A tryptophan on one helix of the target, a Panacea domain-containing protein from uncultured Megasphaera sp., is the landmark of this binding site. A 68-residue minibinder lays its three-stranded sheet against that helix and runs its tail alongside the target's C-terminal loop.

Target sequence: MSYTAKEVAKWFLNYNQYEQKVYGDTEYISDSKLQKLLYYAYGAYLAIYDQRLFDEPIQAGQHGPFVQSVYEAYKHFGLKGITEFEPLQEVFSEQAQSVLQWVYENFGQYTAWALRNMTHAEDPWQEAIANSAMSDAAIVAFFQRNYVEVV

Starting design: MEKKYPRVYVFFKKRGEEKVNYMIDDDLDEGASEEFVNKLVDEITEFLNKNGYEVVETVKLPIYQKER

Computed backbone of the complex, before any changes:
């Protein structure tokens, strides 16, 4: 079962809010950073489970991968960290939560700038037509080679 | 479980320039430890500094390992 891209985005934002409550000095996530986390979670989940985390296309934007619906939801924050925390309407599977936590913890520590530049250097973005949907096949091939393995 | 770092990005620029360059190390053994990668990054950073560059950001990325 796939989720909506916005529901996945809400998961990351709620997790960030949880960290704010626990540690008090965690930075809020900008829309640009959120988009990269969505992309890396989508790619990892697809490469591991052969299932789409969400069905919305990921566009190969000038500033890296992005999902239009999530952009529309949070663009009013501009370049600032998102402080809108909506309750989840879905229960994420253990498999999905494992991937989301891994992405948050390992990719989320880096700046939106670094994540964008990583995507620009990686095959799935480079092979896509500008502002068009990125290929699932290209994403799977790259993530299976570089980011995931089955032990 | 011990983290492995098969992929490292070093983003750098020449002092006084805005163009960002990168170096990717993506052929590290699956057993590359954090200590090994940190030493490698330190050596790369020192080399770049001596040659008129500055490191902007370093990214170390582990593998997601599915158990089962």
């Amino acid at each position: 079962m796939s989720y909506t891209a916005k529901e996945v985005a809400k998961w990351f934002l709620n997790y960030n809010q949880y960290e704010q409550k626990v540690y008090g000095d965690t930075e809020y996530i900008s829309d640009s950073k959120l988009q990269k986390l969505l992309y890396y979670a989508y790619g990892a989940y697809l490469a591991i489970y052969d299932q789409r985390l969400f069905d919305e296309p990921i566009q190969a934007g000038q500033h890296g991968p992005f999902v239009q619906s999530v952009y529309e939801a949070y663009k009013h924050f501009g370049l600032k960290g998102i402080t809108e925390f909506e309750p989840l309407q879905e229960v994420f599977s253990e498999q999905a939560q494992s991937v989301l936590q891994w992405v948050y913890e390992n990719f989320g520590q880096y700046t939106a700038w670094a994540l964008r530049n990583m995507t620009h250097a990686e095959d799935p973005w480079q092979e896509a037509i500008a502002n068009s949907a990125m290929s699932d096949a290209a994403i799977v091939a790259f993530f299976q080679r570089n980011y995931v393995e089955v032990v | 479980m011990e983290k492995k770092y098969p992929r490292v990005y070093v983003f750098f620029k020449k002092r006084g320039e805005e163009k960002v360059n990168y170096m990717i190390d993506d052929d590290l053994d699956e057993g590359a430890s954090e200590e090994f990668v940190n030493k490698l990054v330190d050596e790369i950073t020192e080399f770049l500094n001596k040659n008129g560059y500055e490191v902007v950001e370093t990214v170390k990325l582990p593998i997601y390992q599915k158990e089962r």

That tryptophan is the target's Trp113. The structures and binding effects described here are a prediction model's presumably reasonable guesses, and none has been measured. Each step modifies the working design, the best so far, which at first is the starting design.

## Step 1: positions 57 and 65

The binder's glutamate 57 changes to lysine and glutamine 65 to tyrosine. Glu57 hydrogen-bonds to the side chain and backbone of target Thr111, while Gln65 hydrogen-bonds to target Glu149 and touches Val151. Predicted affinity decreases. The variant cannot be placed reliably, but lysine cannot accept hydrogen bonds as glutamate does, which may contribute.

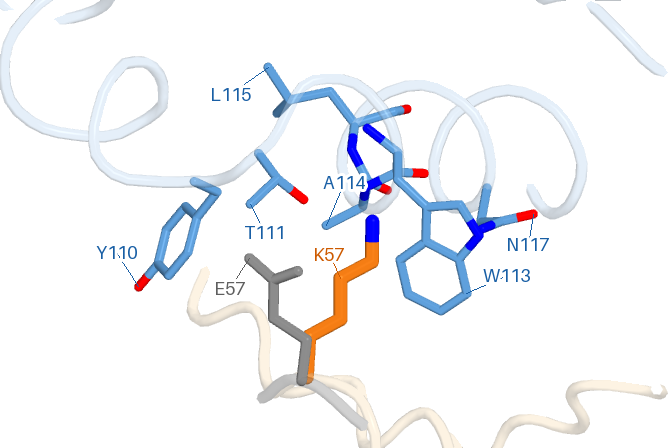
Glutamate 57 to lysine, overlaid on the earlier pose near target Thr111 and Ala114, with the old side chain gray, the new one orange and target residues blue. Throughout, dashed lines are the polar contacts of just the one model drawn; the text follows the consensus of the predictions, so the two can differ.

## Step 2: positions 61 and 64

This step takes leucine 61 to methionine and tyrosine 64 to leucine. Leu61 sits against target Phe107, Met118 and Tyr147. Tyr64, in the tail, nestles among target Ile48, Val99, Trp102 and Val148 and hydrogen-bonds to Ser98. The pair lowers predicted affinity and leaves the binding mode uncertain. Leucine lacks tyrosine's ring and hydroxyl, though either substitution could be responsible.

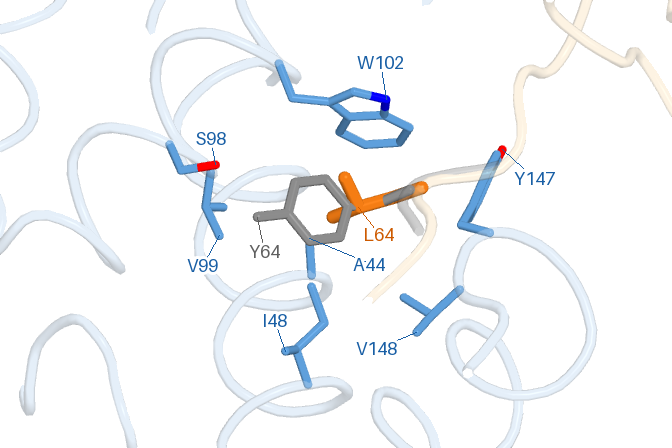
Tyrosine 64 to leucine, among target Ile48, Ser98 and Trp102.

## Step 3: positions 57 and 59

On the binder's third strand, glutamate 57 goes to alanine and valine 59 to methionine. Glu57 holds target Thr111, and Val59 rests on target Tyr110 and Met118. Predicted affinity falls, and no dependable complex emerges. Alanine's side chain cannot hydrogen-bond, and methionine may be too long for valine's space.

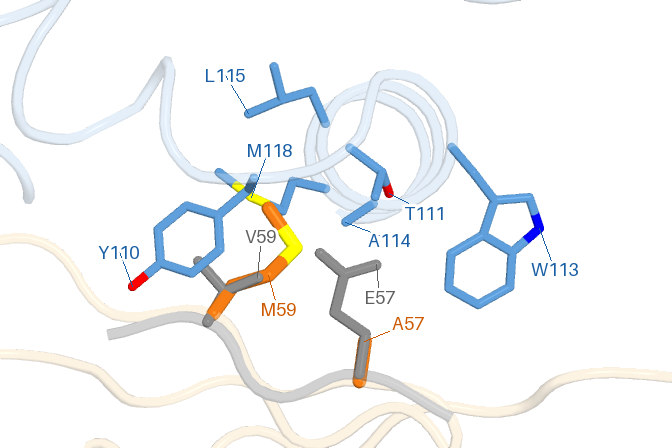
Valine 59 to methionine and glutamate 57 to alanine, overlaid on the earlier pose by target Tyr110, Thr111 and Met118.

## Step 4: positions 3 and 64

Lysine 3, which hydrogen-bonds to target Asn106, changes to leucine, as does tyrosine 64 in its pocket beside target Trp102. The result is a decrease in predicted affinity. The new contacts are unclear, but two losses sharing Leu64 suggest that the pocket prefers tyrosine.

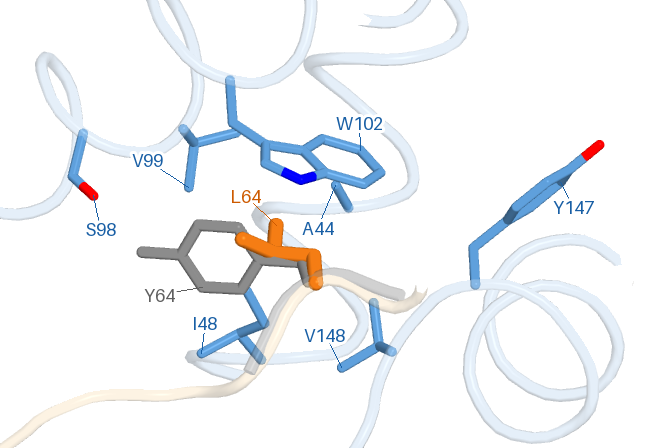
Tyrosine 64 to leucine, with target Val99, Trp102 and Val148.

## Step 5: positions 61 and 65

The substitutions are leucine 61 to histidine, at the target's Phe107 patch, and glutamine 65 to methionine, beside target Glu149. Predicted affinity drops, with the binder's position unresolved. A polar imidazole plausibly suits the hydrophobic patch less well than leucine.

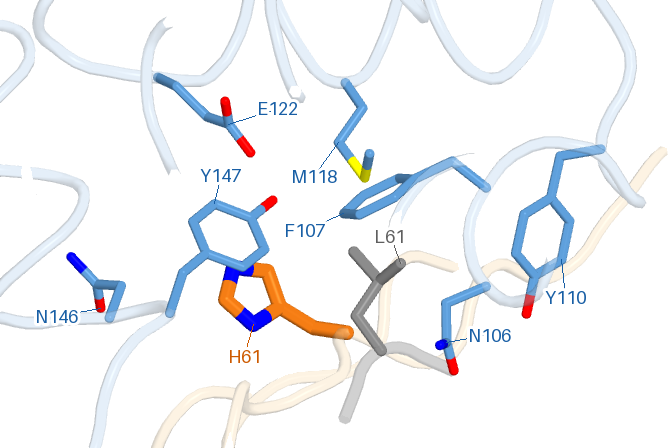
Leucine 61 to histidine, near target Phe107, Met118 and Tyr147.

## Step 6: positions 57 and 65

Glutamate 57 changes to aspartate and glutamine 65 to leucine. The originals hydrogen-bond to target Thr111 and Glu149, respectively. Together the changes decrease predicted affinity. No trustworthy pose shows why, but aspartate may be too short to reach Thr111, and leucine gives up glutamine's amide.

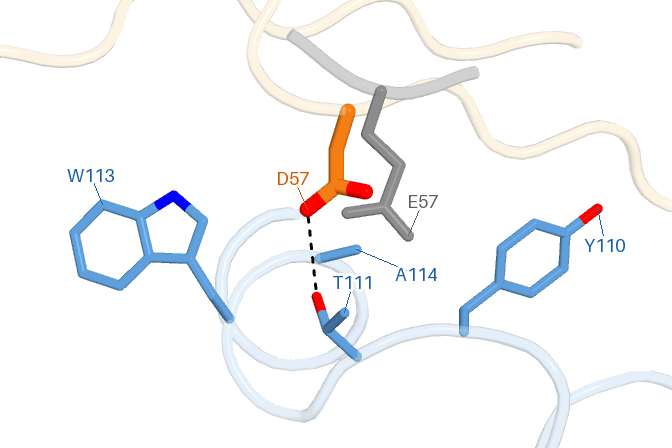
Glutamate 57 to aspartate, beside target Thr111 and Trp113.

## Step 7: positions 11 and 24

Here phenylalanine 11 goes to histidine and isoleucine 24 to alanine. Phe11, on the first strand, lies against target Trp113, Ala114, Asn117 and Met118, while Ile24 only grazes target Ala121. Predicted affinity decreases sharply, and the model finds no convincing placement. Histidine probably covers this largely nonpolar surface poorly, and trimming Ile24 could also loosen the binder's fold.

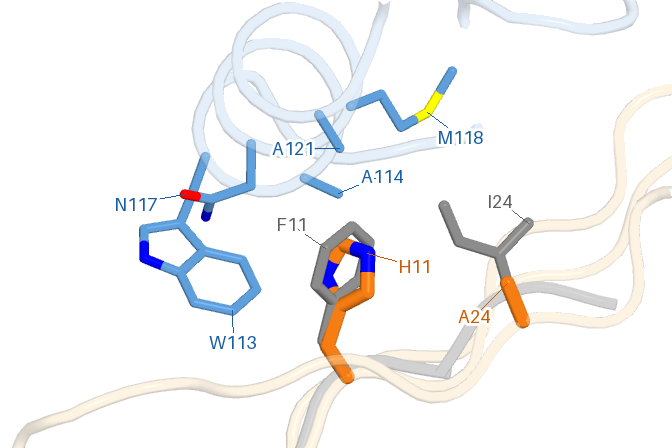
Phenylalanine 11 to histidine and isoleucine 24 to alanine, overlaid on the earlier pose by target Trp113, Met118 and Ala121.

## Step 8: positions 11 and 65

Phenylalanine 11, against target Trp113, changes to tyrosine, and glutamine 65, bonded to target Glu149, to glutamate. Predicted affinity goes down. The geometry is uncertain, but the added hydroxyl may lack room, and Glu65 could repel Glu149.

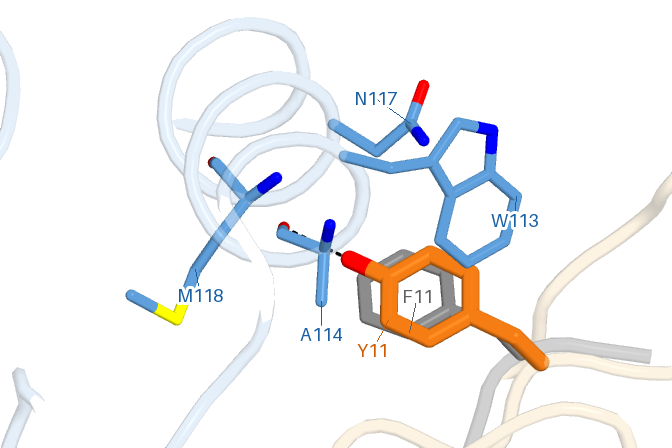
Phenylalanine 11 to tyrosine, facing target Trp113, Asn117 and Met118.

## Step 9: positions 61 and 68

Leucine 61 to tyrosine is paired with arginine 68 to valine. Leu61 contacts target Phe107, Met118 and Tyr147, whereas the terminal Arg68 just brushes target Val150 and Val151. A decrease in predicted affinity follows, without a reliable structure. Tyrosine may be too bulky for leucine's place.

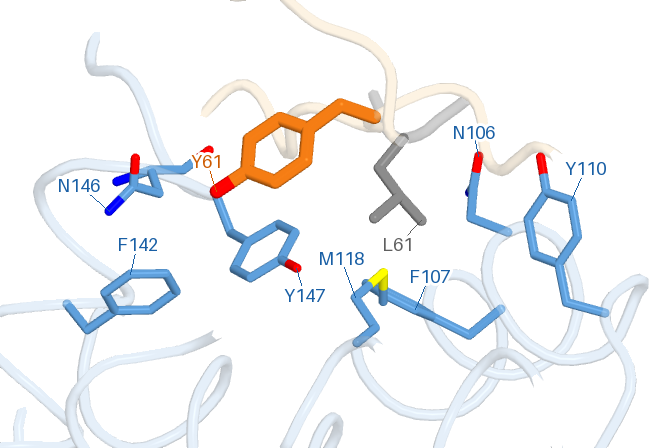
Leucine 61 to tyrosine, among target Phe107, Met118 and Tyr147.

## Step 10: positions 30 and 57

Glutamate 30, a loop residue near the like-charged target Glu149, changes to lysine, and glutamate 57, the partner of target Thr111, to serine. Predicted affinity decreases, and the binding mode is unsettled. Any relief of repulsion may be outweighed by a weaker hold on Thr111.

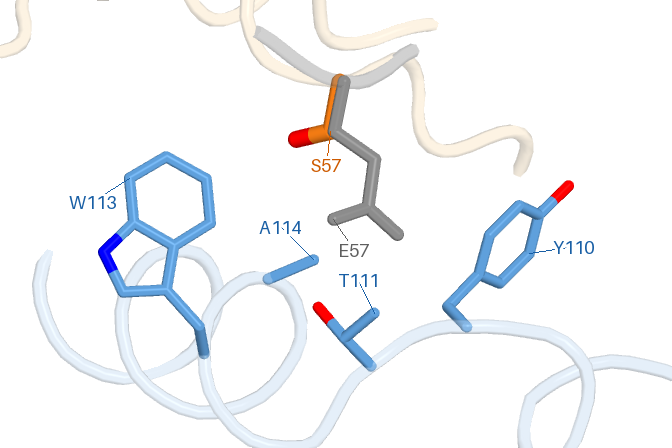
Glutamate 57 to serine, overlaid on the earlier pose near target Thr111 and Ala114.

## Step 11: positions 63 and 65

In the tail, isoleucine 63 and glutamine 65 both change to lysine. Ile63 leans on target Val148 and Glu149, and Gln65 hydrogen-bonds to that glutamate. Predicted affinity increases greatly, and this becomes the working design.

Lys63 hydrogen-bonds to the backbone of target Arg145 and lies along Asn146, Tyr147 and Glu149. Lys65 touches target Glu149 and Val151 without the former hydrogen bond. Elsewhere, Glu57 gains contact with target Trp113, and Lys66 loses contact with target Val150. The new backbone bond and the positive charge near Glu149 probably help, though neither lysine is tested alone.

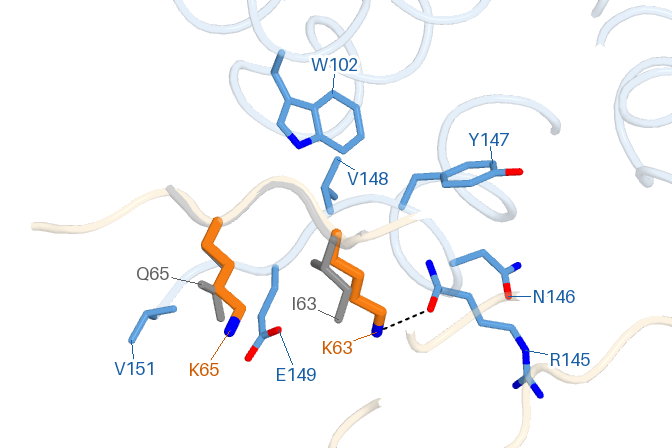
Isoleucine 63 and glutamine 65 to lysine, along target Arg145, Glu149 and Val151.

## Step 12: positions 6 and 25

Proline 6 changes to arginine on the first strand, and aspartate 25 to lysine on the second. Neither original residue consistently touches the target. Predicted affinity rises, so both substitutions are carried forward.

Arg6 forms a salt bridge with target Glu149, Lys25 makes no lasting contact, and Phe11 loses its contact with target Ala114. The salt bridge is the most visible explanation, but Lys25 could contribute through overall charge or the fold.

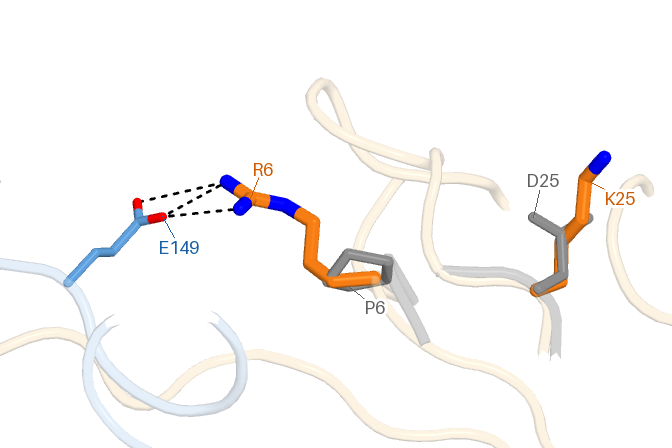
Proline 6 to arginine and aspartate 25 to lysine, with target Glu149.

## Step 13: positions 22 and 57

Tyrosine 22, resting on target Ala121, goes to methionine, and glutamate 57, bonded to target Thr111, to valine. There is a large decrease in predicted affinity. Met22 still reaches Ala121, but Val57 loses the Thr111 bonds and only skims target Trp113 and Ala114. Packing also lapses between binder Tyr9, Phe11 and Val56 and target Glu122, Met118 and Trp113, respectively. Losing the polar anchor may unseat the sheet, although Met22 could share the blame.

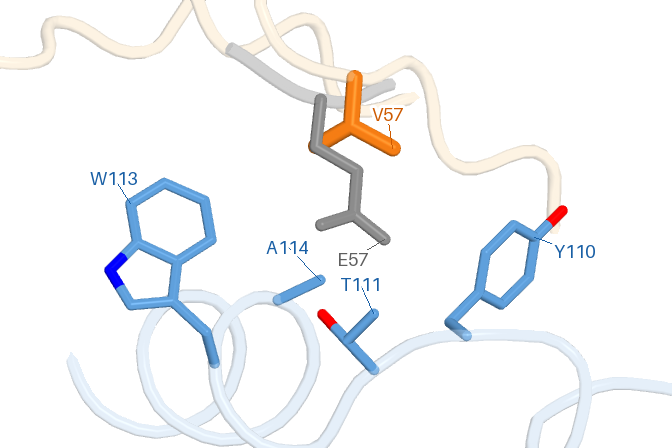
Glutamate 57 to valine, near target Thr111, Trp113 and Ala114.

## Step 14: positions 60 and 65

Lysine 60 changes to methionine and lysine 65 to asparagine. Lys60 bonds to target Tyr110 through its backbone, and Lys65 lies on target Glu149 and Val151. Predicted affinity declines. Met60 keeps the backbone bond, while Asn65 has no stable contact. Lost packing or reduced positive charge may explain the decline, despite a new salt bridge from Lys63 to target Glu149.

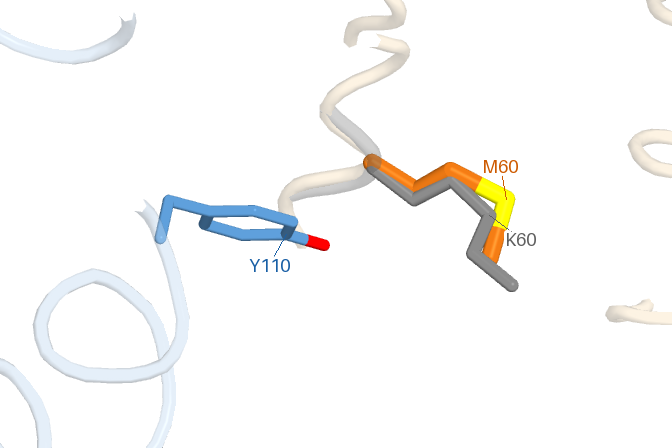
Lysine 60 to methionine, beside target Tyr110.

## Step 15: positions 6 and 63

Arginine 6, paired with target Glu149, and lysine 63, bonded to the backbone of target Arg145, both change to tyrosine. Predicted affinity falls steeply, and the complex can no longer be modelled with confidence. Neutral rings presumably cannot replace flexible, positive side chains here.

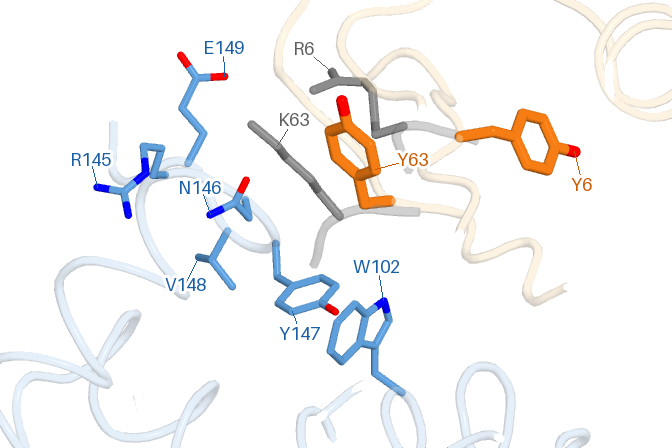
Lysine 63 and arginine 6 to tyrosine, near target Arg145 and Glu149.

## Step 16: positions 22 and 24

On the second strand, tyrosine 22 goes to glutamine and isoleucine 24 to leucine. Tyr22 covers target Ala121, which Ile24 touches lightly. The pair decreases predicted affinity greatly. Gln22 only grazes target Asn117 and Ala121, and Leu24 has no steady partner. Phe11 regains target Ala114, but the Arg6 salt bridge, Tyr9's hydrogen bond to target Tyr147 and Glu57's contact with target Trp113 disappear. Such scattered losses suggest that the sheet shifts.

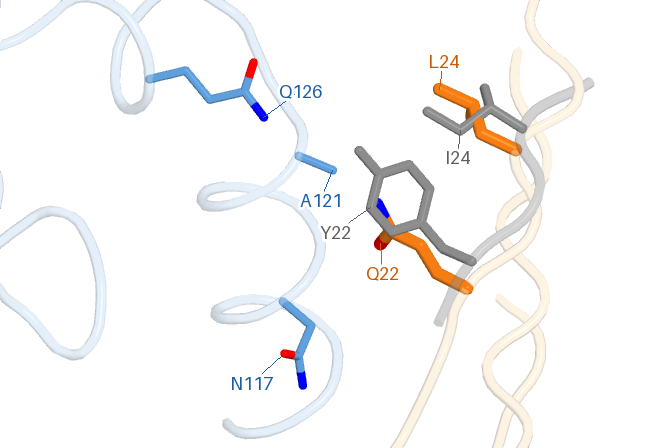
Tyrosine 22 to glutamine and isoleucine 24 to leucine, by target Asn117, Ala121 and Gln126.

## What the predictions favor

The best design comes from step 12. It carries Arg6, Lys25, Lys63 and Lys65, and its predicted affinity is far above that of the start.

Final design: MEKKYRRVYVFFKKRGEEKVNYMIKDDLDEGASEEFVNKLVDEITEFLNKNGYEVVETVKLPKYKKER

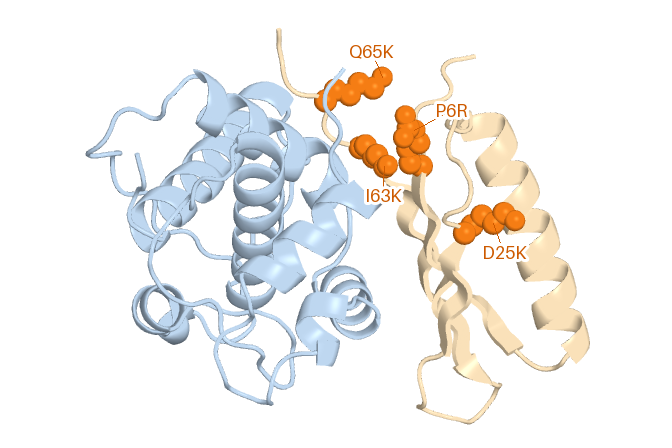
The final complex, with the target pale blue, the binder pale orange and side chains that differ from the start as orange spheres.

Because substitutions come in pairs, preferences at single positions are inferences. The predictions favor long, positive side chains at binder positions 6, 63 and 65, around target Glu149, and glutamate at 57 to hydrogen-bond with target Thr111. They also favor keeping the binder's hydrophobic face: Phe11 against Trp113, Tyr22 over Ala121, Val59 and Leu61 around Met118, and Tyr64 in the pocket beside Trp102.

The changes to avoid, on these predictions, are shortening Glu57 or removing its negative charge, putting polar or bulkier groups at 11 and 61, removing the rings at 22 and 64, and giving up positive charge near the target's C-terminal loop.